# Shaping a nanobody against a barstar domain protein

An arginine on a strand of the target offers a binder both a backbone to pair with and a long, charged side chain to lean against. The target is a barstar (barnase inhibitor) domain-containing protein, and the binder is a 117-residue nanobody. All structures and outcomes described here are computed predictions rather than laboratory measurements.

Target sequence: MINLAVRDDSGHAVARARAGVQWSAAFARLDPAEFPMLHALVPDGDAMFNGRQVPLLLAELDRLPAACEGDWVAEARELCDVVERGMHLYLWFLGD

Starting nanobody: EVQLVESGGGLVQPGRSLTLSCAASGFAFSGYVMGWYRQAPGKQRELVAAIFSTLYTDADSVKGRFTISRDNAKNSIYLQMNSLRPEDTALYYCAAASDFISPWQYWGQGTQVTVSS

Folding the sequences together gives this model.
């Protein structure tokens, strides 16, 4: 499971999602040209996105195939809003 | 008038569970971050957990043992405290802030939790 959180520059978690990404082969089949950020998610690694990347990530979420959907998508949008409202905040996808 | 009223505190043995409740009034509840703080004698007040919508944060010292939840229909938050330890003994406060990065605007009077053999 890939967990989601917003962290500050010190690594302190400002907000966390309850739902995680249930990583599956459907994520590996995402077209990298359409999903440059979400295609790169891995179950055993971390990914971080800054405030400039958030609008692009939101666009990827809007076109996400049903096979990749889940309760995490709504919470990811809320976390993106936290990043956009603050300063020096980052959205983290935290693998095992 | 804003009010935050905590309840559910008490004396319990180590390893047992308690549920704290906080009933809120006087503000647009669903638009606020709600949280639980605690303060033990001689220690500084510390954040235990906070919640907005389904998003949350919690202290490392309670991670995996305490769960915060909210019910917007009842204007209430809850703290489920499992596997209680003597070091969880404290006065527990309900608090509200306009977002996760803003100062806490409203505070309750607190409910005492005592974990002792």
């Amino acid at each position: 499971m890939i967990n989601l959180a917003v962290r500050d520059d010190s690594g302190h978690a400002v907000a966390r999602a309850r739902a995680g990404v249930q990583w599956s082969a459907a994520f590996a089949r995402l077209d990298p040209a359409e999903f440059p950020m979400l295609h790169a998610l891995v179950p055993d690694g971390d990914a971080m996105f800054n405030g400039r990347q958030v609008p692009l990530l939101l666009a990827e979420l809007d076109r996400l195939p049903a096979a990749c959907e889940g309760d995490w998508v709504a919470e990811a949008r809320e976390l993106c809003d936290v990043v956009e409202r603050g300063m020096h905040l980052y959205l983290w996808f935290l693998g095992d | 008038e804003v009010q935050l009223v905590e309840s559910g505190g008490g004396l319990v043995q180590p390893g047992r569970s308690l549920t704290l409740s906080c009933a809120a009034s006087g503000f647009a509840f669903s638009g606020y971050v709600m949280g639980w703080y605690r303060q033990a004698p001689g220690k500084q007040r510390e954040l235990v957990a906070a919640i907005f919508s389904t998003l949350y944060t919690d202290a490392d010292s309670v991670k995996g043992r305490f769960t915060i939840s909210r019910d917007n229909a009842k204007n209430s938050i809850y703290l489920q405290m499992n596997s209680l330890r003597p070091e969880d003994t404290a006065l527990y406060y309900c608090a509200a802030a306009s977002d996760f990065i803003s100062p806490w605007q409203y505070w309750g009077q607190g409910t005492q939790v005592t974990v002792s053999s």

Numbering runs sequentially along each chain, not by an antibody scheme. That arginine is target R16. In the binder's CDR2, Y56 pairs backbones with it and rests against target R16 and R18. Binder L55 lies between target A17 and the helix bearing E75, E78 and L79, while F100 in CDR3 covers target V14 and A15.

Each round makes replacements in the reference, the best design so far.

## CDR3 and the target strand

Q: Is the S98L variant a stronger binder than the starting design?

A: Yes, it is predicted to be stronger. Neither serine nor leucine at this CDR3 position keeps a steady hold on the target, so the contacts do not explain the gain. S98L joins the reference.

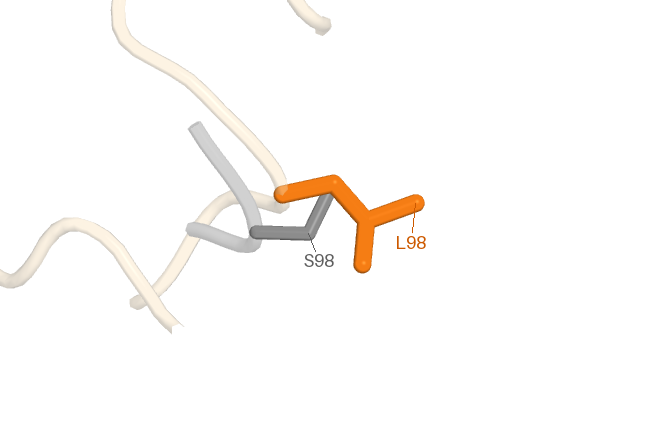
S98L, with the old side chain gray and the new one orange; target residues, blue in other close-ups, are too distant to be drawn. In every panel, a dashed line is a polar contact in that particular model; some don't hold up in repeat predictions, and the text doesn't count them.

Q: What does F100Y+I101L do to binding?

A: It weakens predicted binding. Binder F100 lies on target V14 and A15, whereas Y100 sits against target V82 and hydrogen-bonds to its backbone. Binder I101 grazes target V14, R85, G86 and L89; L101 grazes only R85. Binder F52 gains contact with target A15. Drawing CDR3 off the strand may be the cost, though the replacements cannot be judged separately. The reference stays.

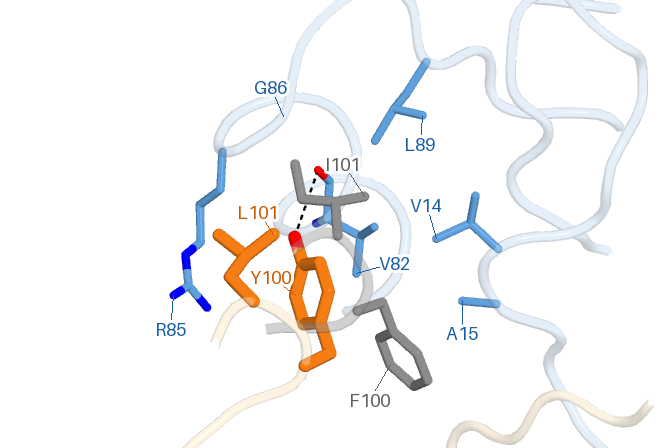
F100Y+I101L, shown with target V14, A15, V82 and R85.

Q: How does Y56E alter the way the binder recognises the target?

A: Predicted recognition worsens sharply, and Y56E is dropped. Tyrosine pairs backbones with target R16 and lies against R16 and R18; with glutamate, the binder cannot be placed reliably. A negative charge might seem to suit arginines, but their flat ends and long stems probably favor a broad ring here.

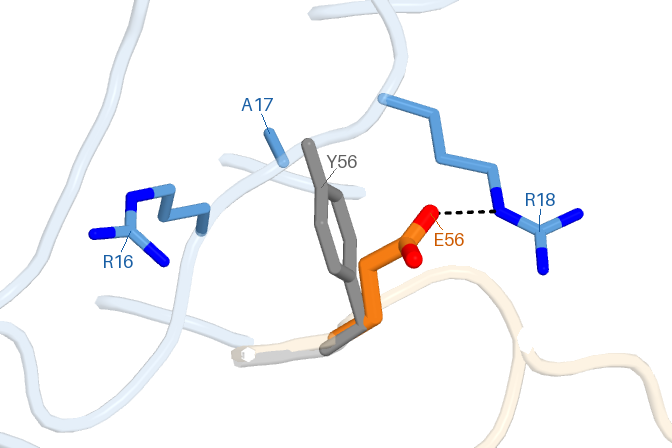
Y56E beside target R16, A17 and R18.

Q: Is the I51Y+Y56D+F100V variant a stronger binder than the reference?

A: No, it is predicted to be far weaker, and the reference stands. Binder I51 only brushes target R18, but the other replacements remove the rings lying on target R16 and R18 and on V14 and A15. No dependable pose emerges. Lost aromatic surface is a plausible cause, though no single replacement can be blamed.

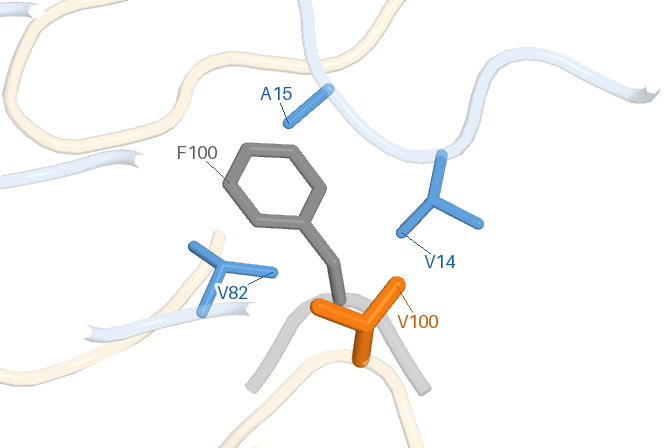
F100V, laid onto the earlier pose, with target V14, A15 and V82.

## Between strand and helix

Q: What does L55N+D58E do to binding?

A: It greatly weakens modelled binding, and neither replacement is kept. Binder L55 nestles among target A15, A17, E75, E78 and L79, while binder D58 hardly reaches target R16. The variant has no trustworthy placement. Asparagine may be too polar for the leucine's niche, although D58E could contribute.

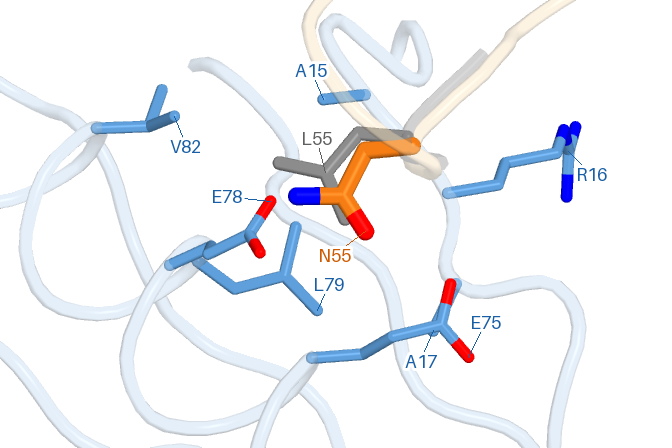
L55N, laid onto the earlier pose, with target A17, E75, E78 and L79.

Q: How does Y56W+I101T alter recognition of the target?

A: Predicted recognition improves. Binder W56 keeps the backbone bond to target R16 and the packing on R16 and R18. Binder T101 settles against target V14 and L89, which isoleucine only grazes. Binder T57 also gains packing on target V14, and binder D99 on target R85. A broader ring, a closer CDR3 fit or both may be responsible. Both replacements enter the reference.

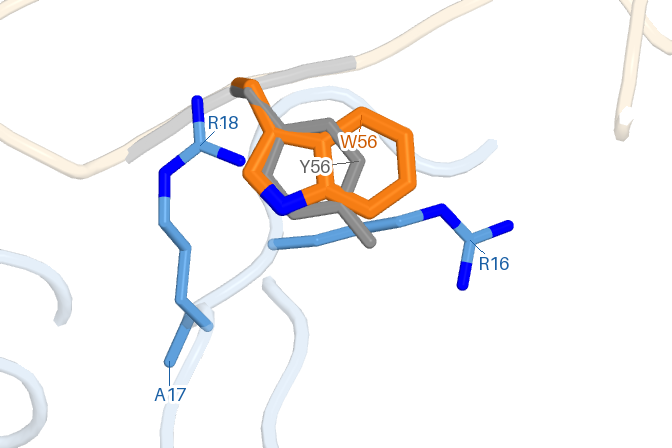
Y56W beside target R16, A17 and R18.

Q: Is the L55W+D99Q variant a stronger binder than the reference?

A: No, it is expected to be much weaker and is set aside. In the reference, L55 fits against target A17 and the helix, and binder D99 forms a salt bridge with target R85. The variant's position is uncertain. Tryptophan may overfill the niche, and glutamine lacks the charge for that bridge.

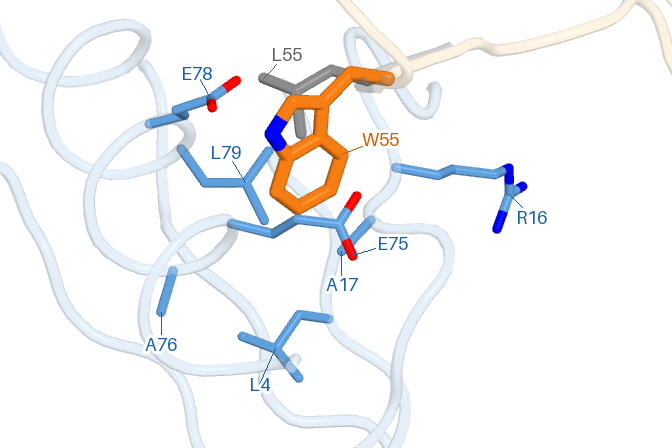
L55W, laid onto the earlier pose, with target A17, E75, E78 and L79.

Q: What does F100S do to binding?

A: It severely weakens predicted binding, so F100 stays. The phenylalanine now spans target V14, A15 and V82, and with serine no convincing complex forms. This lone replacement suggests that a small polar side chain cannot cover the nonpolar patch between strand and helix.

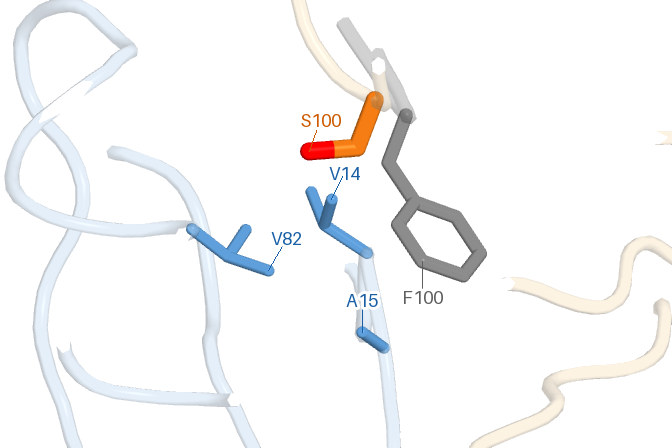
F100S, laid onto the earlier pose, with target V14, A15 and V82.

## CDR2 and the helix glutamates

Q: How does F52L+T54V alter recognition of the target?

A: Modelled recognition becomes far worse, and the reference holds. Binder F52 only skims target E78, but binder T54 hydrogen-bonds to target E75 and, through its backbone, to R18. The variant finds no reliable pose. Valine has threonine's shape without its hydroxyl, so losing the E75 bond is a likely factor, though F52L may also matter.

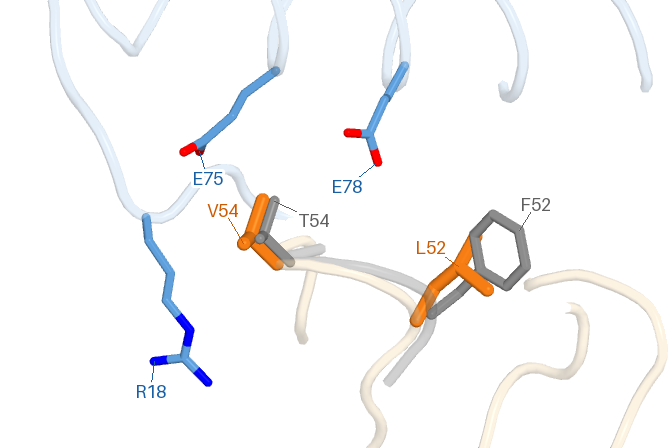
F52L+T54V with target R18, E75 and E78.

Q: Is the S53K+W56Y+D99S variant a stronger binder than the reference?

A: No, it is predicted to be about equivalent. Binder K53 exchanges serine's hydrogen bond to target E78 for a salt bridge and packing. Binder Y56 keeps the tryptophan's contacts, while S99 loses the bridge and packing with target R85. Gain and loss may cancel, or each may be small. The reference is unchanged.

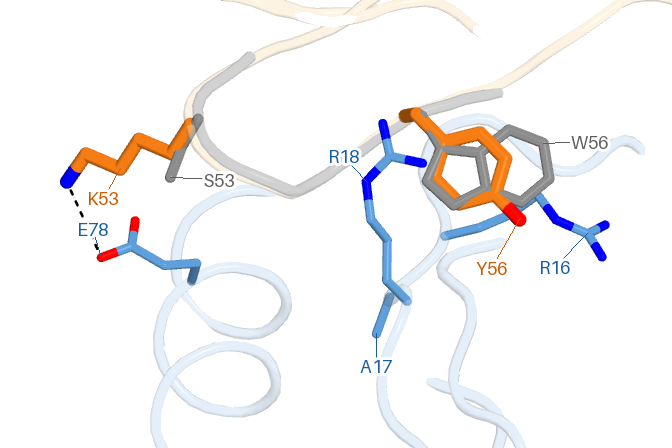
S53K+W56Y with target R16, R18 and E78.

Q: What does A28T+S53H+T57V do to binding?

A: It strengthens predicted binding. Binder H53 keeps a hydrogen bond to target E78 and adds packing against it. Binder V57 gives up threonine's bond to the backbone of target A13 but lies against both A13 and V14, nonpolar partners that should suit it. Position 28 in CDR1 makes no lasting contact either way. The credit cannot be divided, and all three replacements enter the reference.

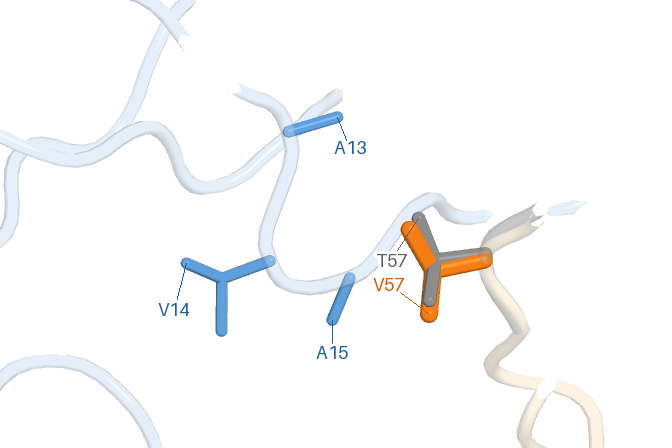
T57V beside target A13, V14 and A15.

## CDR2 along the target strand

Q: How does H53L+V57L+T101A alter recognition of the target?

A: Predicted recognition deteriorates greatly, and nothing is kept. The reference has H53 bonded to target E78, V57 on target A13 and V14, and T101 on target L89; the variant cannot be positioned with confidence. L53 has no side-chain hydrogen-bond donor, L57 is bulkier and A101 is shorter, and any of these could matter.

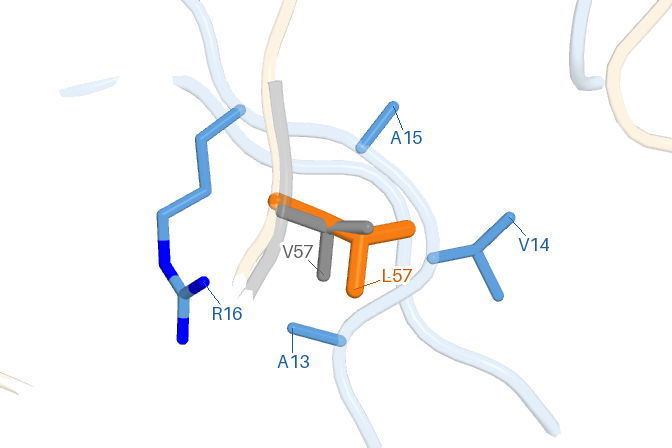
V57L beside target A13, V14, A15 and R16.

Q: Is the H53R+V57F variant a stronger binder than the reference?

A: No, its computed binding is far weaker, so the reference stays. Binder R53 trades a hydrogen bond for a salt bridge with target E78, binder F57 still rests on target A13 and V14, and binder D58 gains a salt bridge with target R16. These contacts look favorable and do not explain the loss.

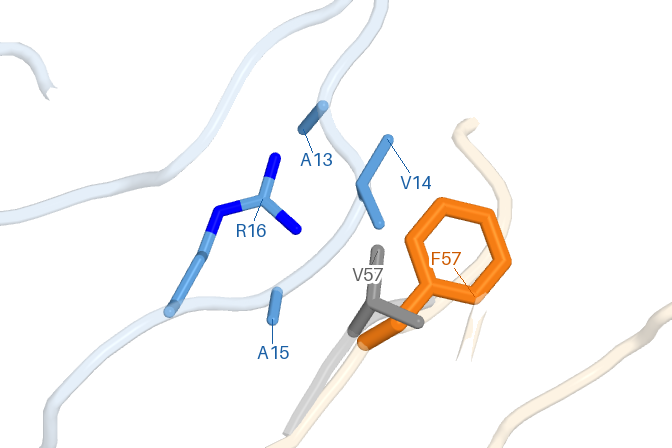
V57F beside target A13, V14, A15 and R16.

Q: What does W56Y+D99S do to binding?

A: Nothing notable; predicted binding holds steady. Binder Y56 preserves the backbone pairing with target R16 and the packing on R16 and R18. Binder S99 loses the salt bridge and merely brushes target R85. Either ring apparently serves at 56, and the bridge seems dispensable. The reference keeps W56 and D99.

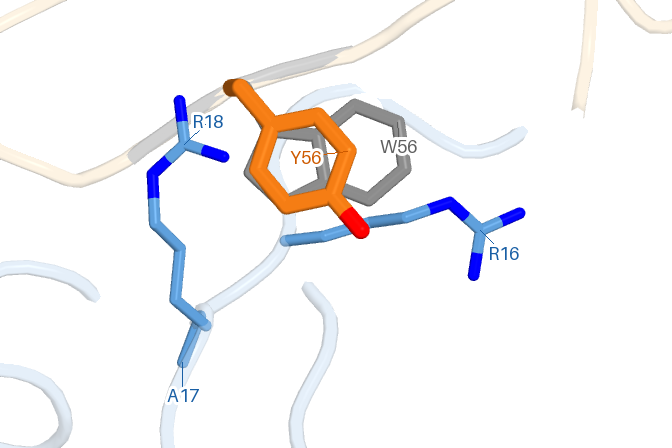
W56Y beside target R16, A17 and R18.

Q: How does V57G alter recognition of the target?

A: Predicted recognition falls steeply, and V57 is retained. Valine lies against target A13 and V14, whereas glycine scarcely reaches V14. The lost nonpolar contact probably matters, and glycine's flexibility may also loosen the neighboring backbone pairing.

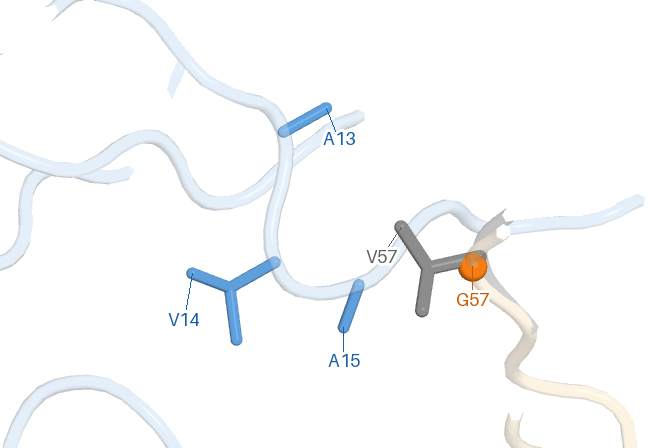
V57G beside target A13, V14 and A15.

## The face of the target helix

Q: Is the I51Y+T54Q variant a stronger binder than the reference?

A: No, it is modelled as much weaker and is discarded. Binder I51 lightly touches target R18, while binder T54 packs against R18 and hydrogen-bonds to both it and target E75. No credible pose results. Glutamine can form hydrogen bonds but may be too long here; the bulkier Y51 could equally be at fault.

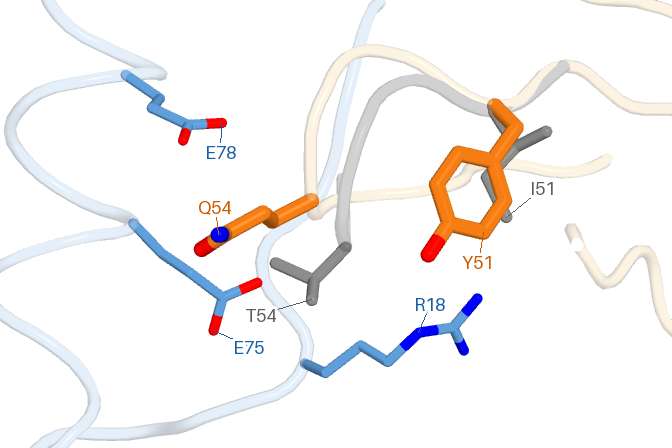
I51Y+T54Q, laid onto the earlier pose, with target R18, E75 and E78.

Q: What does L55D+D99Y+F100E do to binding?

A: It drastically weakens predicted binding, and the reference stands. The variant has no settled placement. It puts a negative charge where L55 meets target E75 and E78, puts another where F100 covers target V14, A15 and V82, and removes the charged partner of target R85. Repulsion and the cost of burying charge are plausible causes.

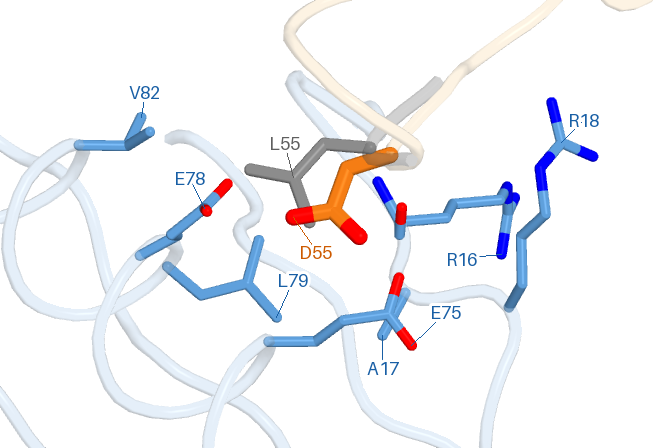
L55D, laid onto the earlier pose, with target A17, E75, E78 and L79.

Q: How does L55S alter recognition of the target?

A: Computed recognition is far worse, so L55 stays. Leucine fills the space among target A17, E75, E78 and L79, and with serine the binder cannot be reliably placed. This round isolates position 55. Together with the asparagine, tryptophan and aspartate variants, it suggests a need for a medium-sized nonpolar side chain.

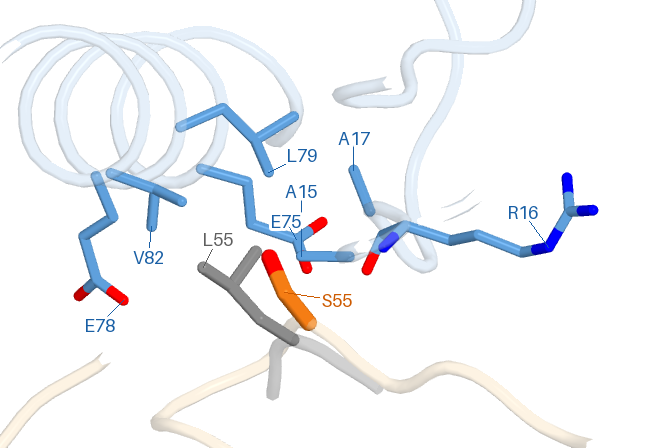
L55S, laid onto the earlier pose, with target A17, E75, E78 and L79.

Q: Is the F100M variant a stronger binder than the reference?

A: No, it is predicted to be far weaker and is not kept. Methionine still meets target A15 and V82 but loses V14, and binder T101 shifts from target L89 to G86. Being nonpolar seems insufficient; the flat phenyl ring probably spans this patch better than a flexible chain.

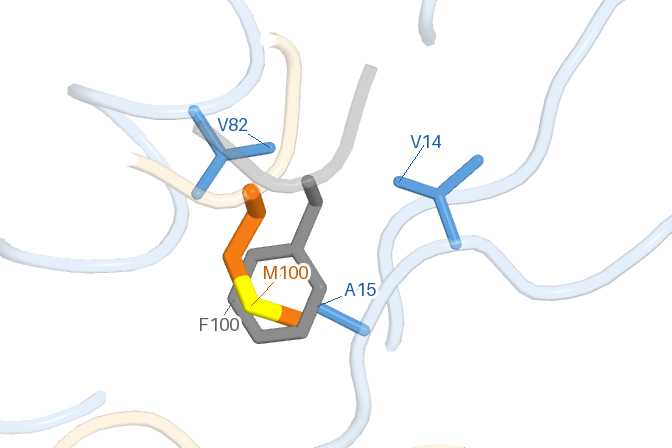
F100M beside target V14, A15 and V82.

## The whole interface

The best design overall is A28T+S53H+Y56W+T57V+S98L+I101T. It is predicted to bind far better than the starting nanobody, and its interface is modelled with confidence.

Final sequence: EVQLVESGGGLVQPGRSLTLSCAASGFTFSGYVMGWYRQAPGKQRELVAAIFHTLWVDADSVKGRFTISRDNAKNSIYLQMNSLRPEDTALYYCAAALDFTSPWQYWGQGTQVTVSS

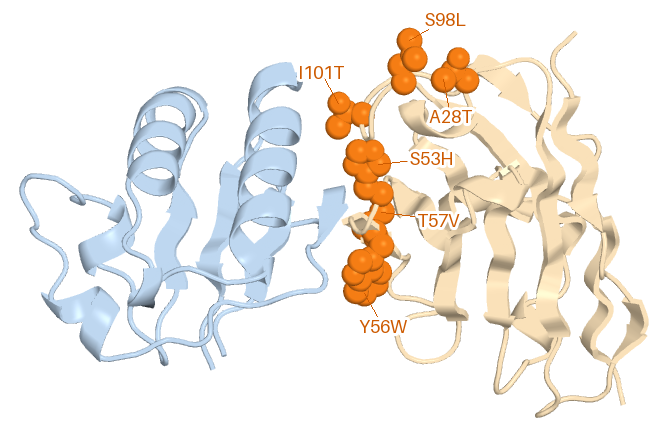
The final complex, with the target pale blue, the binder pale orange and side chains that differ from the start as orange spheres.

The predictions favor an interface carried by binder positions 55, 56, 57 and 100. They prefer leucine at 55, between target A17 and the helix, and tryptophan or tyrosine at 56, across target R16 and R18 with its backbone paired to R16. A compact side chain such as valine suits 57, on target A13 and V14, and phenylalanine suits 100, over target V14, A15 and V82.

Evidence for the surrounding positions comes from combined replacements and is less certain. It favors threonine at 54 for target E75, a hydrogen-bond donor such as histidine at 53 for target E78, and threonine at 101 near target L89. Leucine at binder position 98 helps on its own, without a steady contact.

The predictions argue against acidic residues at 55, 56 or 100, against shrinking 55, 57 or 100, and, more tentatively, against extra bulk at 55 or 57. Although the site is rich in charged residues, no variant that gains a salt bridge to target E78 or R16 comes out ahead. Closely fitting nonpolar and aromatic side chains appear to count for more.